Designing a nanobody against ADP-ribosylation factor-like protein 3

The nanobody covers a largely hydrophobic surface of ADP-ribosylation factor-like protein 3, a small GTPase. Strands of the target present aromatic and aliphatic side chains, an adjoining helix offers both nonpolar and polar groups, and loops complete the site.

Target sequence: MLIFNWNTAVFQIYVIDSADRKRFEETGQELAELLDEEKLSGVPVLIFANKQDLLTAAPASEIAEGLNLHTIRDRIWQIQSCSALTGEGVQDGMNWVCKSVNAKKK

Starting nanobody sequence: QLQLVESGGGLVQAGGSMRLSCAASGFTHILIMGWHRQAPGKQRELVAKIINDMIIYDDSVKGRFTISRDNTKNTVYLQMNSLKVEDTAVYYCAAAGFYGDPLAFYWGQGTQVTVSS

Predicted starting complex, target first:
């Protein structure tokens, strides 16, 4: 799993390999540990489901189940299908982050 | 090859202004750009970052510093007004984004800003 953890006071971003089903359980455990850190509590979390250009990529719903994302209850989160190769989905993910941070300020 | 090039630092009197620039190259898609600083004997700290249209400032610089970005050049700027001696630091450009397939985070080499009384 490729995890990018730009830990800020306002949001977090994680990137996962959508085609690596064998590692979904391990990836979900790693993510849960990172989210359990006190200084990161409560901020919006974006998960990029990367490599959607691959025919073998799992859809976002399968990834959410495989990573146990629905057990996240103490913050808002979103999974965004994307391809770092083509750029598809990247802007949409970042737009969600901006909206989520602004909504939390209100 | 990923590269961040800062420019614009130097010596300035308290109350003055200075503009820093940072050009990023090598990223296929930039997600975040920003500025950090490190004063002598202190740890590196956030100054400002920009994500699409969202801007985040450290409280110590709000109202005095303005971050902006030129997406056509992958360049971020930091306009620093009403400078204080405590703003003296090495200022580092930072960027996070995709470099082909992998996600990368890079620092620039830094540019010295010295504010004299």

Every structure and outcome here is computed, and none rests on a binding measurement. Residues are numbered sequentially along each chain, not by an antibody scheme. Each mutant is compared with the parent, the best design so far, and all mutations are in the nanobody, whose binding loops are CDR1, CDR2 and CDR3.

1. In CDR2, N52 hydrogen-bonds to target N95; in CDR3, A96 touches target F4 and W6, and L103 touches target F4 and V15. What does N52Y+A96L+L103W do? Prediction: The modelled interface deteriorates, and the starting design remains the parent. The mutant cannot be placed reliably on the target. Three larger side chains may crowd the site, but no one of them can be blamed.

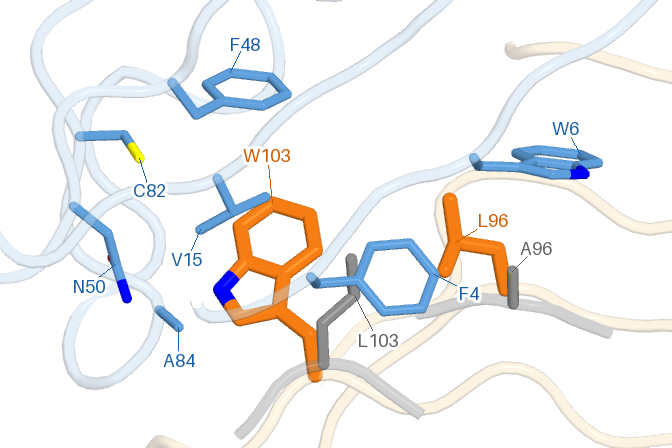
L103W and A96L near target F4, W6, V15, F48, N50, C82 and A84, with old side chains in gray, new ones in orange and target residues in blue. Each close-up shows one of several predicted models, with close polar atoms joined by dashes; the text follows the consensus of the predictions, so the two can differ.

2. L31 in CDR1 rests against target M94, and F105 in CDR3 against target F4 and W6. How does L31D+F105Y fare? Prediction: The modelled interface deteriorates sharply, leaving no dependable binding geometry. Burying an aspartate's charge beside methionine is a plausible cost, although this pair does not separate the two mutations.

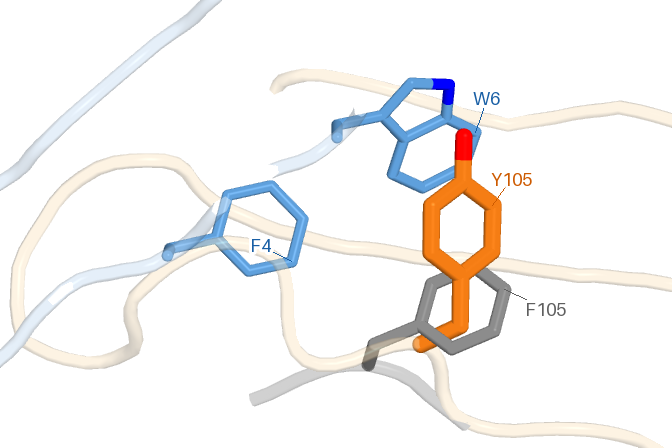
F105Y beside target F4 and W6, with the mutant laid onto the parent's pose.

3. What happens with F105Y alone, which adds a hydroxyl to the ring touching target F4 and W6? Prediction: The modelled interface deteriorates, and the mutant's placement is uncertain. The hydroxyl may fit poorly when held against these aromatic rings. The loss is smaller than in mutant 2, suggesting that L31D does harm of its own there.

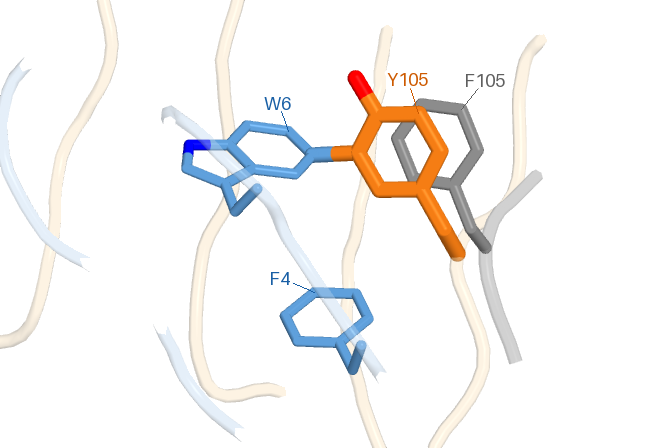
F105Y with target F4 and W6.

4. H29 in CDR1 lies against G87 in a target loop. What is the effect of H29Y? Prediction: The modelled interface is essentially unchanged, so the parent stays. Tyrosine touches target T86 and G87 and hydrogen-bonds to the T86 backbone. Either ring seems able to cover this loop, and an added hydrogen bond need not bring a net gain.

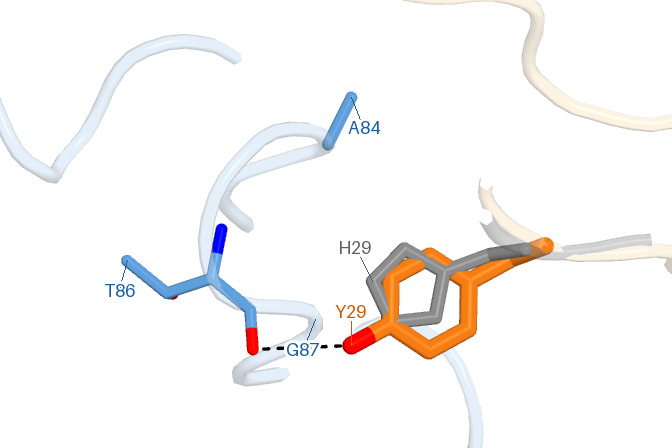
H29Y beside target A84, T86 and G87.

5. I32 in CDR1 contacts target W6 and F11, while I56 in CDR2 has no lasting contact with the target. What follows from I32L+I56E? Prediction: The modelled interface improves, and this mutant becomes the parent. E56 forms a salt bridge with target K105, whereas L32 has no consistent partner in this model. The charge pair is a possible explanation, but neither mutation is tested alone.

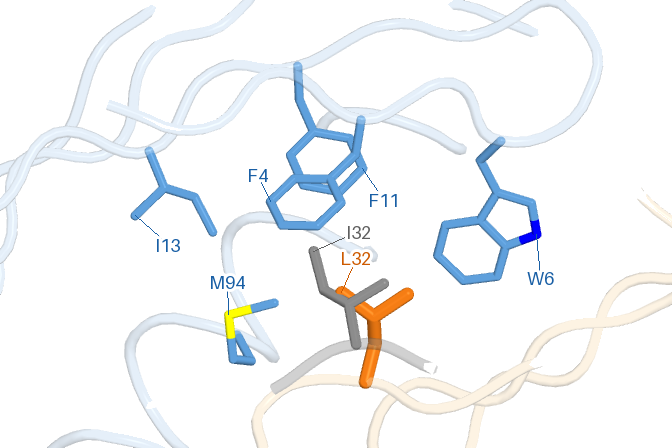
I32L among target F4, W6, F11, I13 and M94.

6. Within CDR2, K49 leans on target W6, and I51 on target F11, M94 and C98. How does K49S+I51L compare? Prediction: This pair makes the modelled interface deteriorate. Both new residues keep the old partners, while target C98 trades its contact with binder M54 for one with binder N52. CDR2 may shift, but the contacts do not clearly explain the loss.

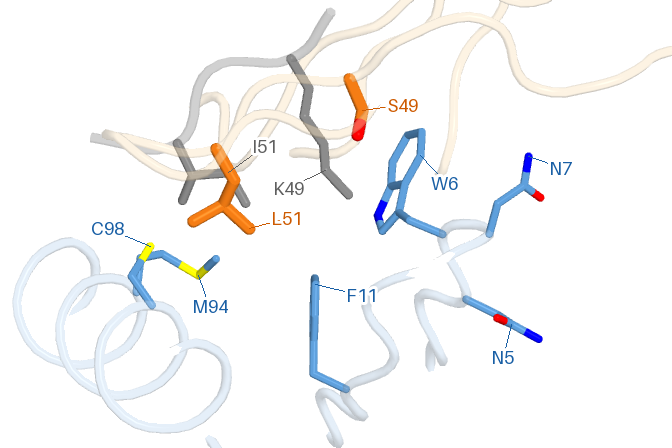
I51L and K49S with target N5, W6, N7, F11, M94 and C98.

7. P102 in CDR3 makes no sustained contact with the target. What does P102G do? Prediction: The modelled interface improves, and P102G is carried forward. Glycine has no stable target partner either, so direct contacts cannot account for the gain. Removing proline's backbone constraint may let neighboring CDR3 residues settle more comfortably.

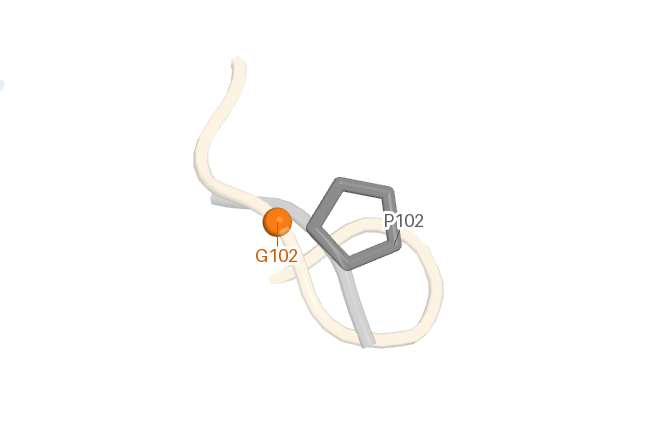
P102G, with no target residue close enough to be drawn.

8. In the current parent, L32 touches target F4 and W6, and E56 pairs with target K105. What comes of L32V+E56T? Prediction: The modelled interface holds about level, and the parent is retained. Valine reaches the same two rings, while threonine gives up the salt bridge. That bridge may be worth little here, unless valine compensates for its loss.

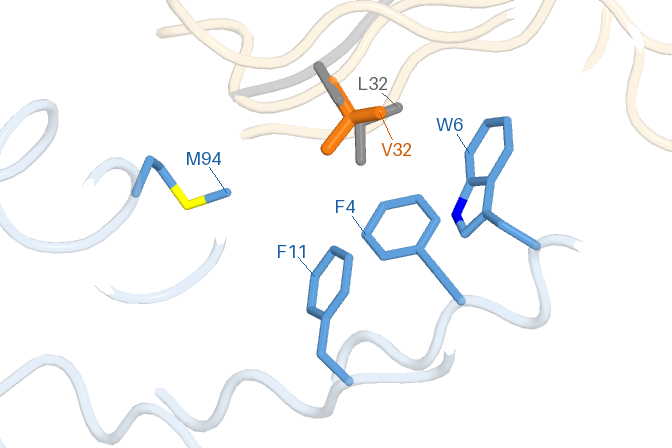
L32V near target F4, W6, F11 and M94.

9. Binder N52 now hydrogen-bonds to N95 and the backbone of Q91 on the target helix. How does N52I fare? Prediction: The modelled interface deteriorates. Isoleucine touches target M94 and N95, but its side chain cannot hydrogen-bond, which probably explains the cost. Elsewhere, binder F105 gains contact with target W6, and binder K49 loses a hydrogen bond to the backbone of that tryptophan.

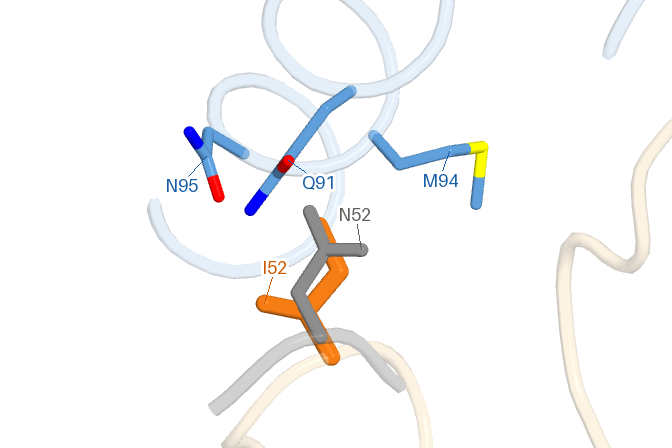
N52I beside target Q91, M94 and N95.

10. H29 touches target A84 and G87 and hydrogen-bonds to their backbones, M54 in CDR2 meets target C98, and F105 only grazes target L2 and F4. What does H29Y+M54H+F105D do? Prediction: The modelled interface improves, and all three mutations enter the parent. Y29 lies against target G87 and V90, H54 keeps the contact with target C98, and D105 has no regular partner. Binder T28 gains target A84 and L85, and binder L31 gains target F48; binder K49 loses its hydrogen bond to target W6, and binder I51 loses target F11. A better seating of CDR1 may be responsible, but no single mutation earns the credit, and H29Y alone is neutral in mutant 4.

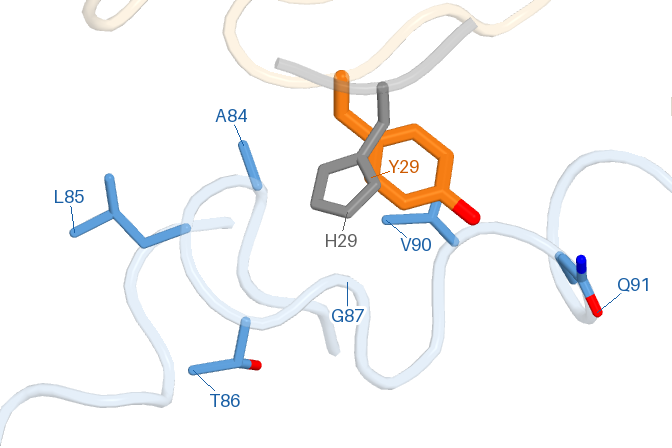
H29Y with target A84, L85, T86, G87, V90 and Q91.

11. Y29 covers target G87 and V90, and I51 sits against target M94 and C98. What is the effect of Y29H+I51L? Prediction: Together they make the modelled interface deteriorate. Both positions keep their partners, H29 adds a hydrogen bond to the backbone of target A84, and L51 adds target F11. Other contacts appear too, but binder T28 leaves target A84 and L85, and binder L31 leaves target F48. These CDR1 losses may outweigh the gains, though either mutation could be at fault.

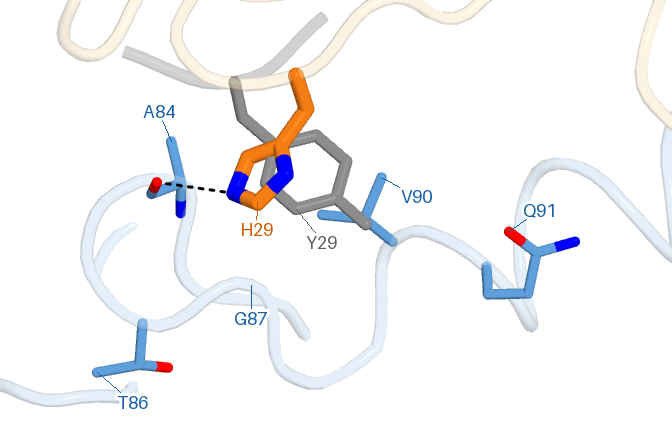
Y29H near target A84, T86, G87, V90 and Q91.

12. L32 contacts target F4 and W6, E56 now just brushes target W6, N7, T8 and K105, and D101 in CDR3 forms a salt bridge with target K51. How does L32W+E56T+D101Q compare? Prediction: The modelled interface deteriorates greatly, and no trustworthy pose emerges. Tryptophan may be too bulky, and neutral glutamine cannot preserve the charge pair. E56T is a weaker suspect, being tolerated alongside L32V in mutant 8.

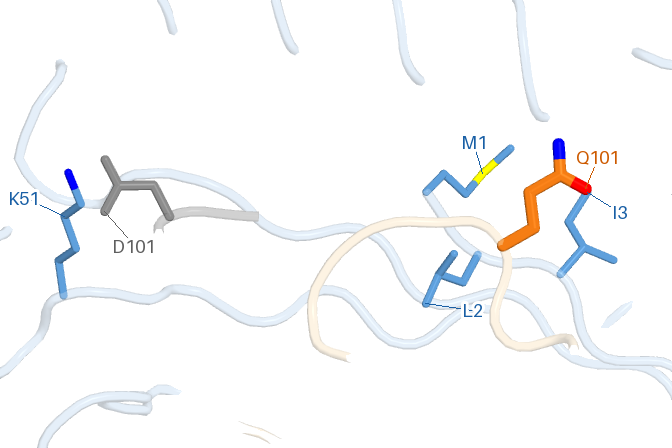
D101Q with target M1, L2, I3 and K51, the mutant superimposed on the parent's pose.

13. Binder K49 lies along target W6. What happens with K49W? Prediction: Little changes in the quality of the modelled interface, and the parent keeps lysine. Tryptophan maintains the contact with target W6 and reaches target C98, while binder T28 loses target L85. The position appears to have room for a large ring without profiting from it.

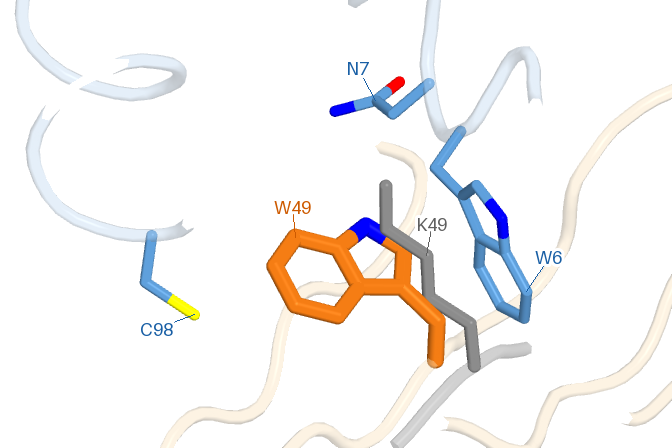
K49W beside target W6, N7 and C98.

14. N52 touches target Q91 and hydrogen-bonds to its backbone and to target N95. What does N52H do? Prediction: The modelled interface deteriorates severely. Histidine contacts target Q91, M94, N95 and C98 and keeps the N95 hydrogen bond, but the backbone bond is gone. Binder L31 also trades target F48 for F4, and binder I51 trades target M94 for F11. Taken with N52I, this suggests that the helix favors the size and bonding geometry of asparagine, and that polarity alone is not enough.

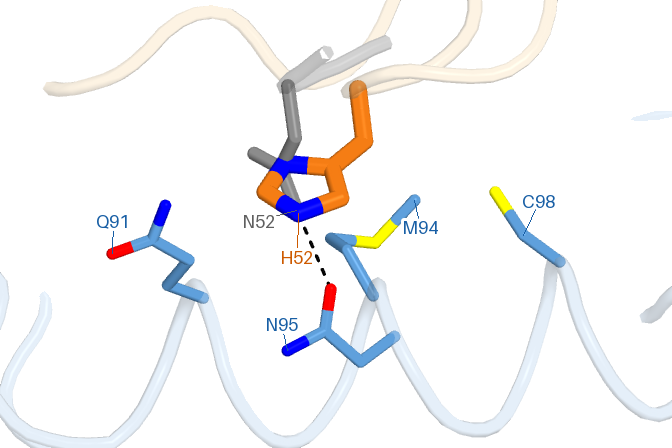
N52H with target Q91, M94, N95 and C98.

15. L31 nestles against target F48 and M94, D101 pairs with target K51, and A104 in CDR3 skims target L2. How does L31S+D101N+A104F fare? Prediction: A large deterioration of the modelled interface follows, with the nanobody's position unresolved. The mutant removes a hydrophobic side chain, neutralizes a paired charge and adds bulk, any of which could contribute.

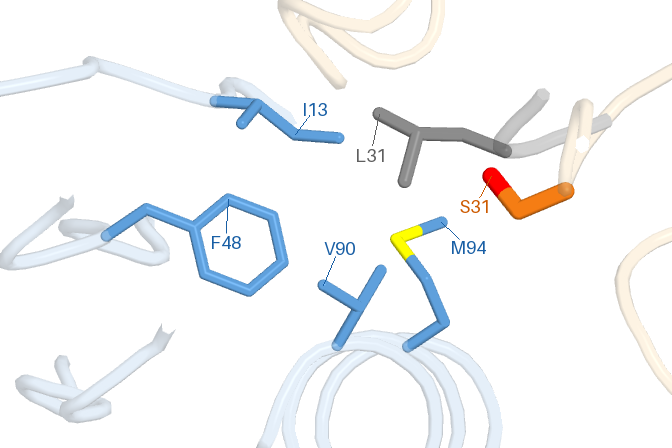
L31S near target I13, F48, V90 and M94, with the mutant laid onto the parent's pose.

16. Y29 meets target G87 and V90, and L32 meets target F4 and W6. What follows from Y29H+L32G? Prediction: The modelled interface deteriorates. Histidine keeps tyrosine's partners, but glycine scarcely reaches the two target rings, and binder T28 loses target A84 and L85. A gap left by leucine and a shift in CDR1 are both plausible causes.

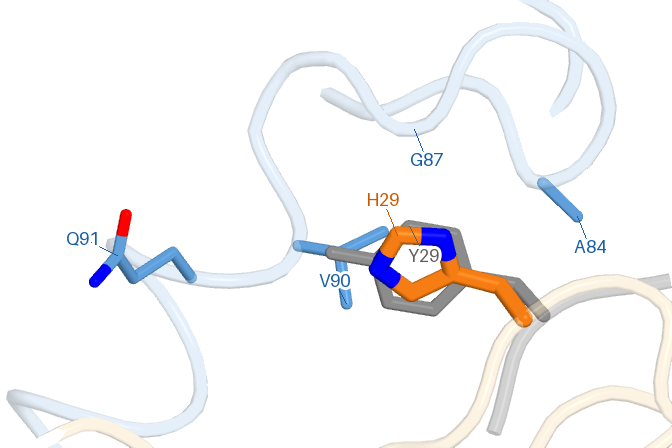
Y29H beside target A84, G87, V90 and Q91.

17. What is the effect of Y29G, at the position where tyrosine rests on target G87 and V90? Prediction: The modelled interface deteriorates steeply. Glycine makes no persistent target contact, and binder T28 again parts from target A84 and L85. This single mutation suggests that a ring at position 29 both covers the target and supports the adjacent stretch of CDR1.

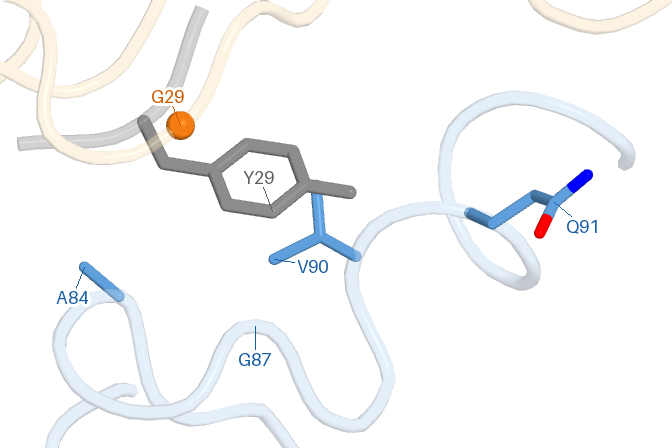
Y29G with target A84, G87, V90 and Q91.

18. L31 contacts target F48 and M94, while F98 in CDR3 sits among target V15, F48, A84 and V90. What does L31D+F98Y do? Prediction: The modelled interface deteriorates by a wide margin, and the complex is too uncertain to assign contacts. Both mutations bring polar groups to a nonpolar patch, where shedding water is probably costly. Since L31D is also implicated in mutant 2, the effect of F98Y itself remains unknown.

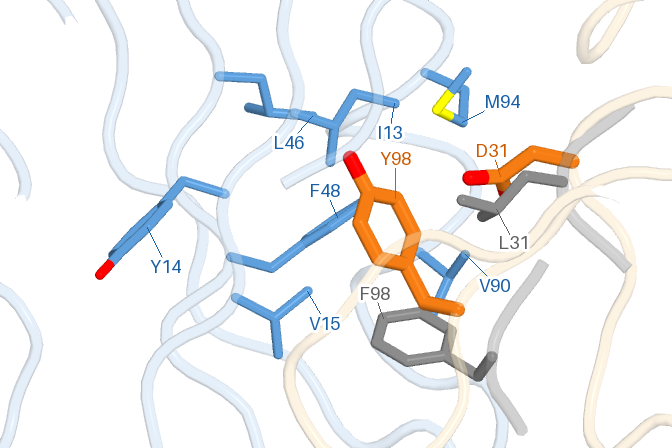
F98Y and L31D with target I13, Y14, V15, L46, F48, V90 and M94, the mutant superimposed on the parent's pose.

The best design overall is mutant 10, which carries H29Y+I32L+M54H+I56E+P102G+F105D relative to the start. Its modelled interface is greatly improved over the starting one and is predicted with moderate confidence.

Final nanobody sequence: QLQLVESGGGLVQAGGSMRLSCAASGFTYILLMGWHRQAPGKQRELVAKIINDHIEYDDSVKGRFTISRDNTKNTVYLQMNSLKVEDTAVYYCAAAGFYGDGLADYWGQGTQVTVSS

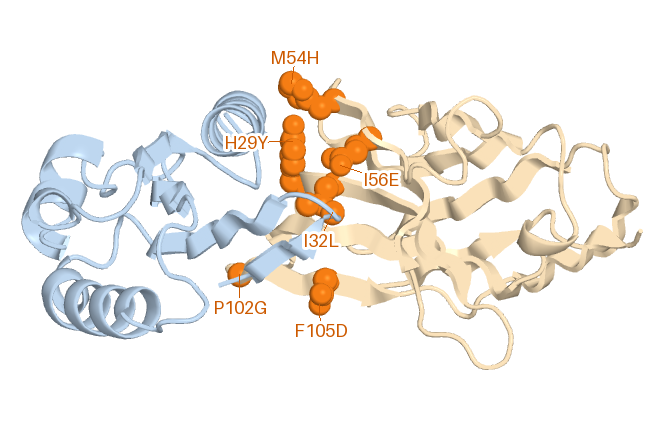
The whole final complex, with the target in pale blue, the nanobody in pale orange and side chains that differ from the start as orange spheres.

Against this target, the predictions favor a hydrophobic center. Binder L31 and F98 share target F48 and the nonpolar residues around it, binder L32 and A96 meet target F4, and binder L103 covers target L2, I13 and V15. Target W6 is attended by binder L32, K49 and framework L46, while binder I51 and H54 lie on the helix at target C98. A medium aliphatic side chain appears to suit position 32, and position 49 accepts lysine or tryptophan. Much of this evidence comes from contacts and combined mutations.

Single mutations give clearer preferences: asparagine at binder position 52 to hydrogen-bond with the target helix, a ring at 29 over target G87, and glycine rather than proline at 102. Among the charges, binder D101 opposite target K51 looks worth keeping, although it is never changed alone, whereas the salt bridge from binder E56 seems dispensable. Position 105 does not need a ring, since the best design has aspartate there.

The predictions argue against isoleucine or histidine at binder position 52, glycine at 29 and tyrosine in place of F105. With less certainty, they also disfavor polar residues at 31, glycine or tryptophan at 32, and leucine at 51. They favor side chains that fit the nonpolar surface and preserve the hydrogen bonds to the helix over those that merely touch more of the target.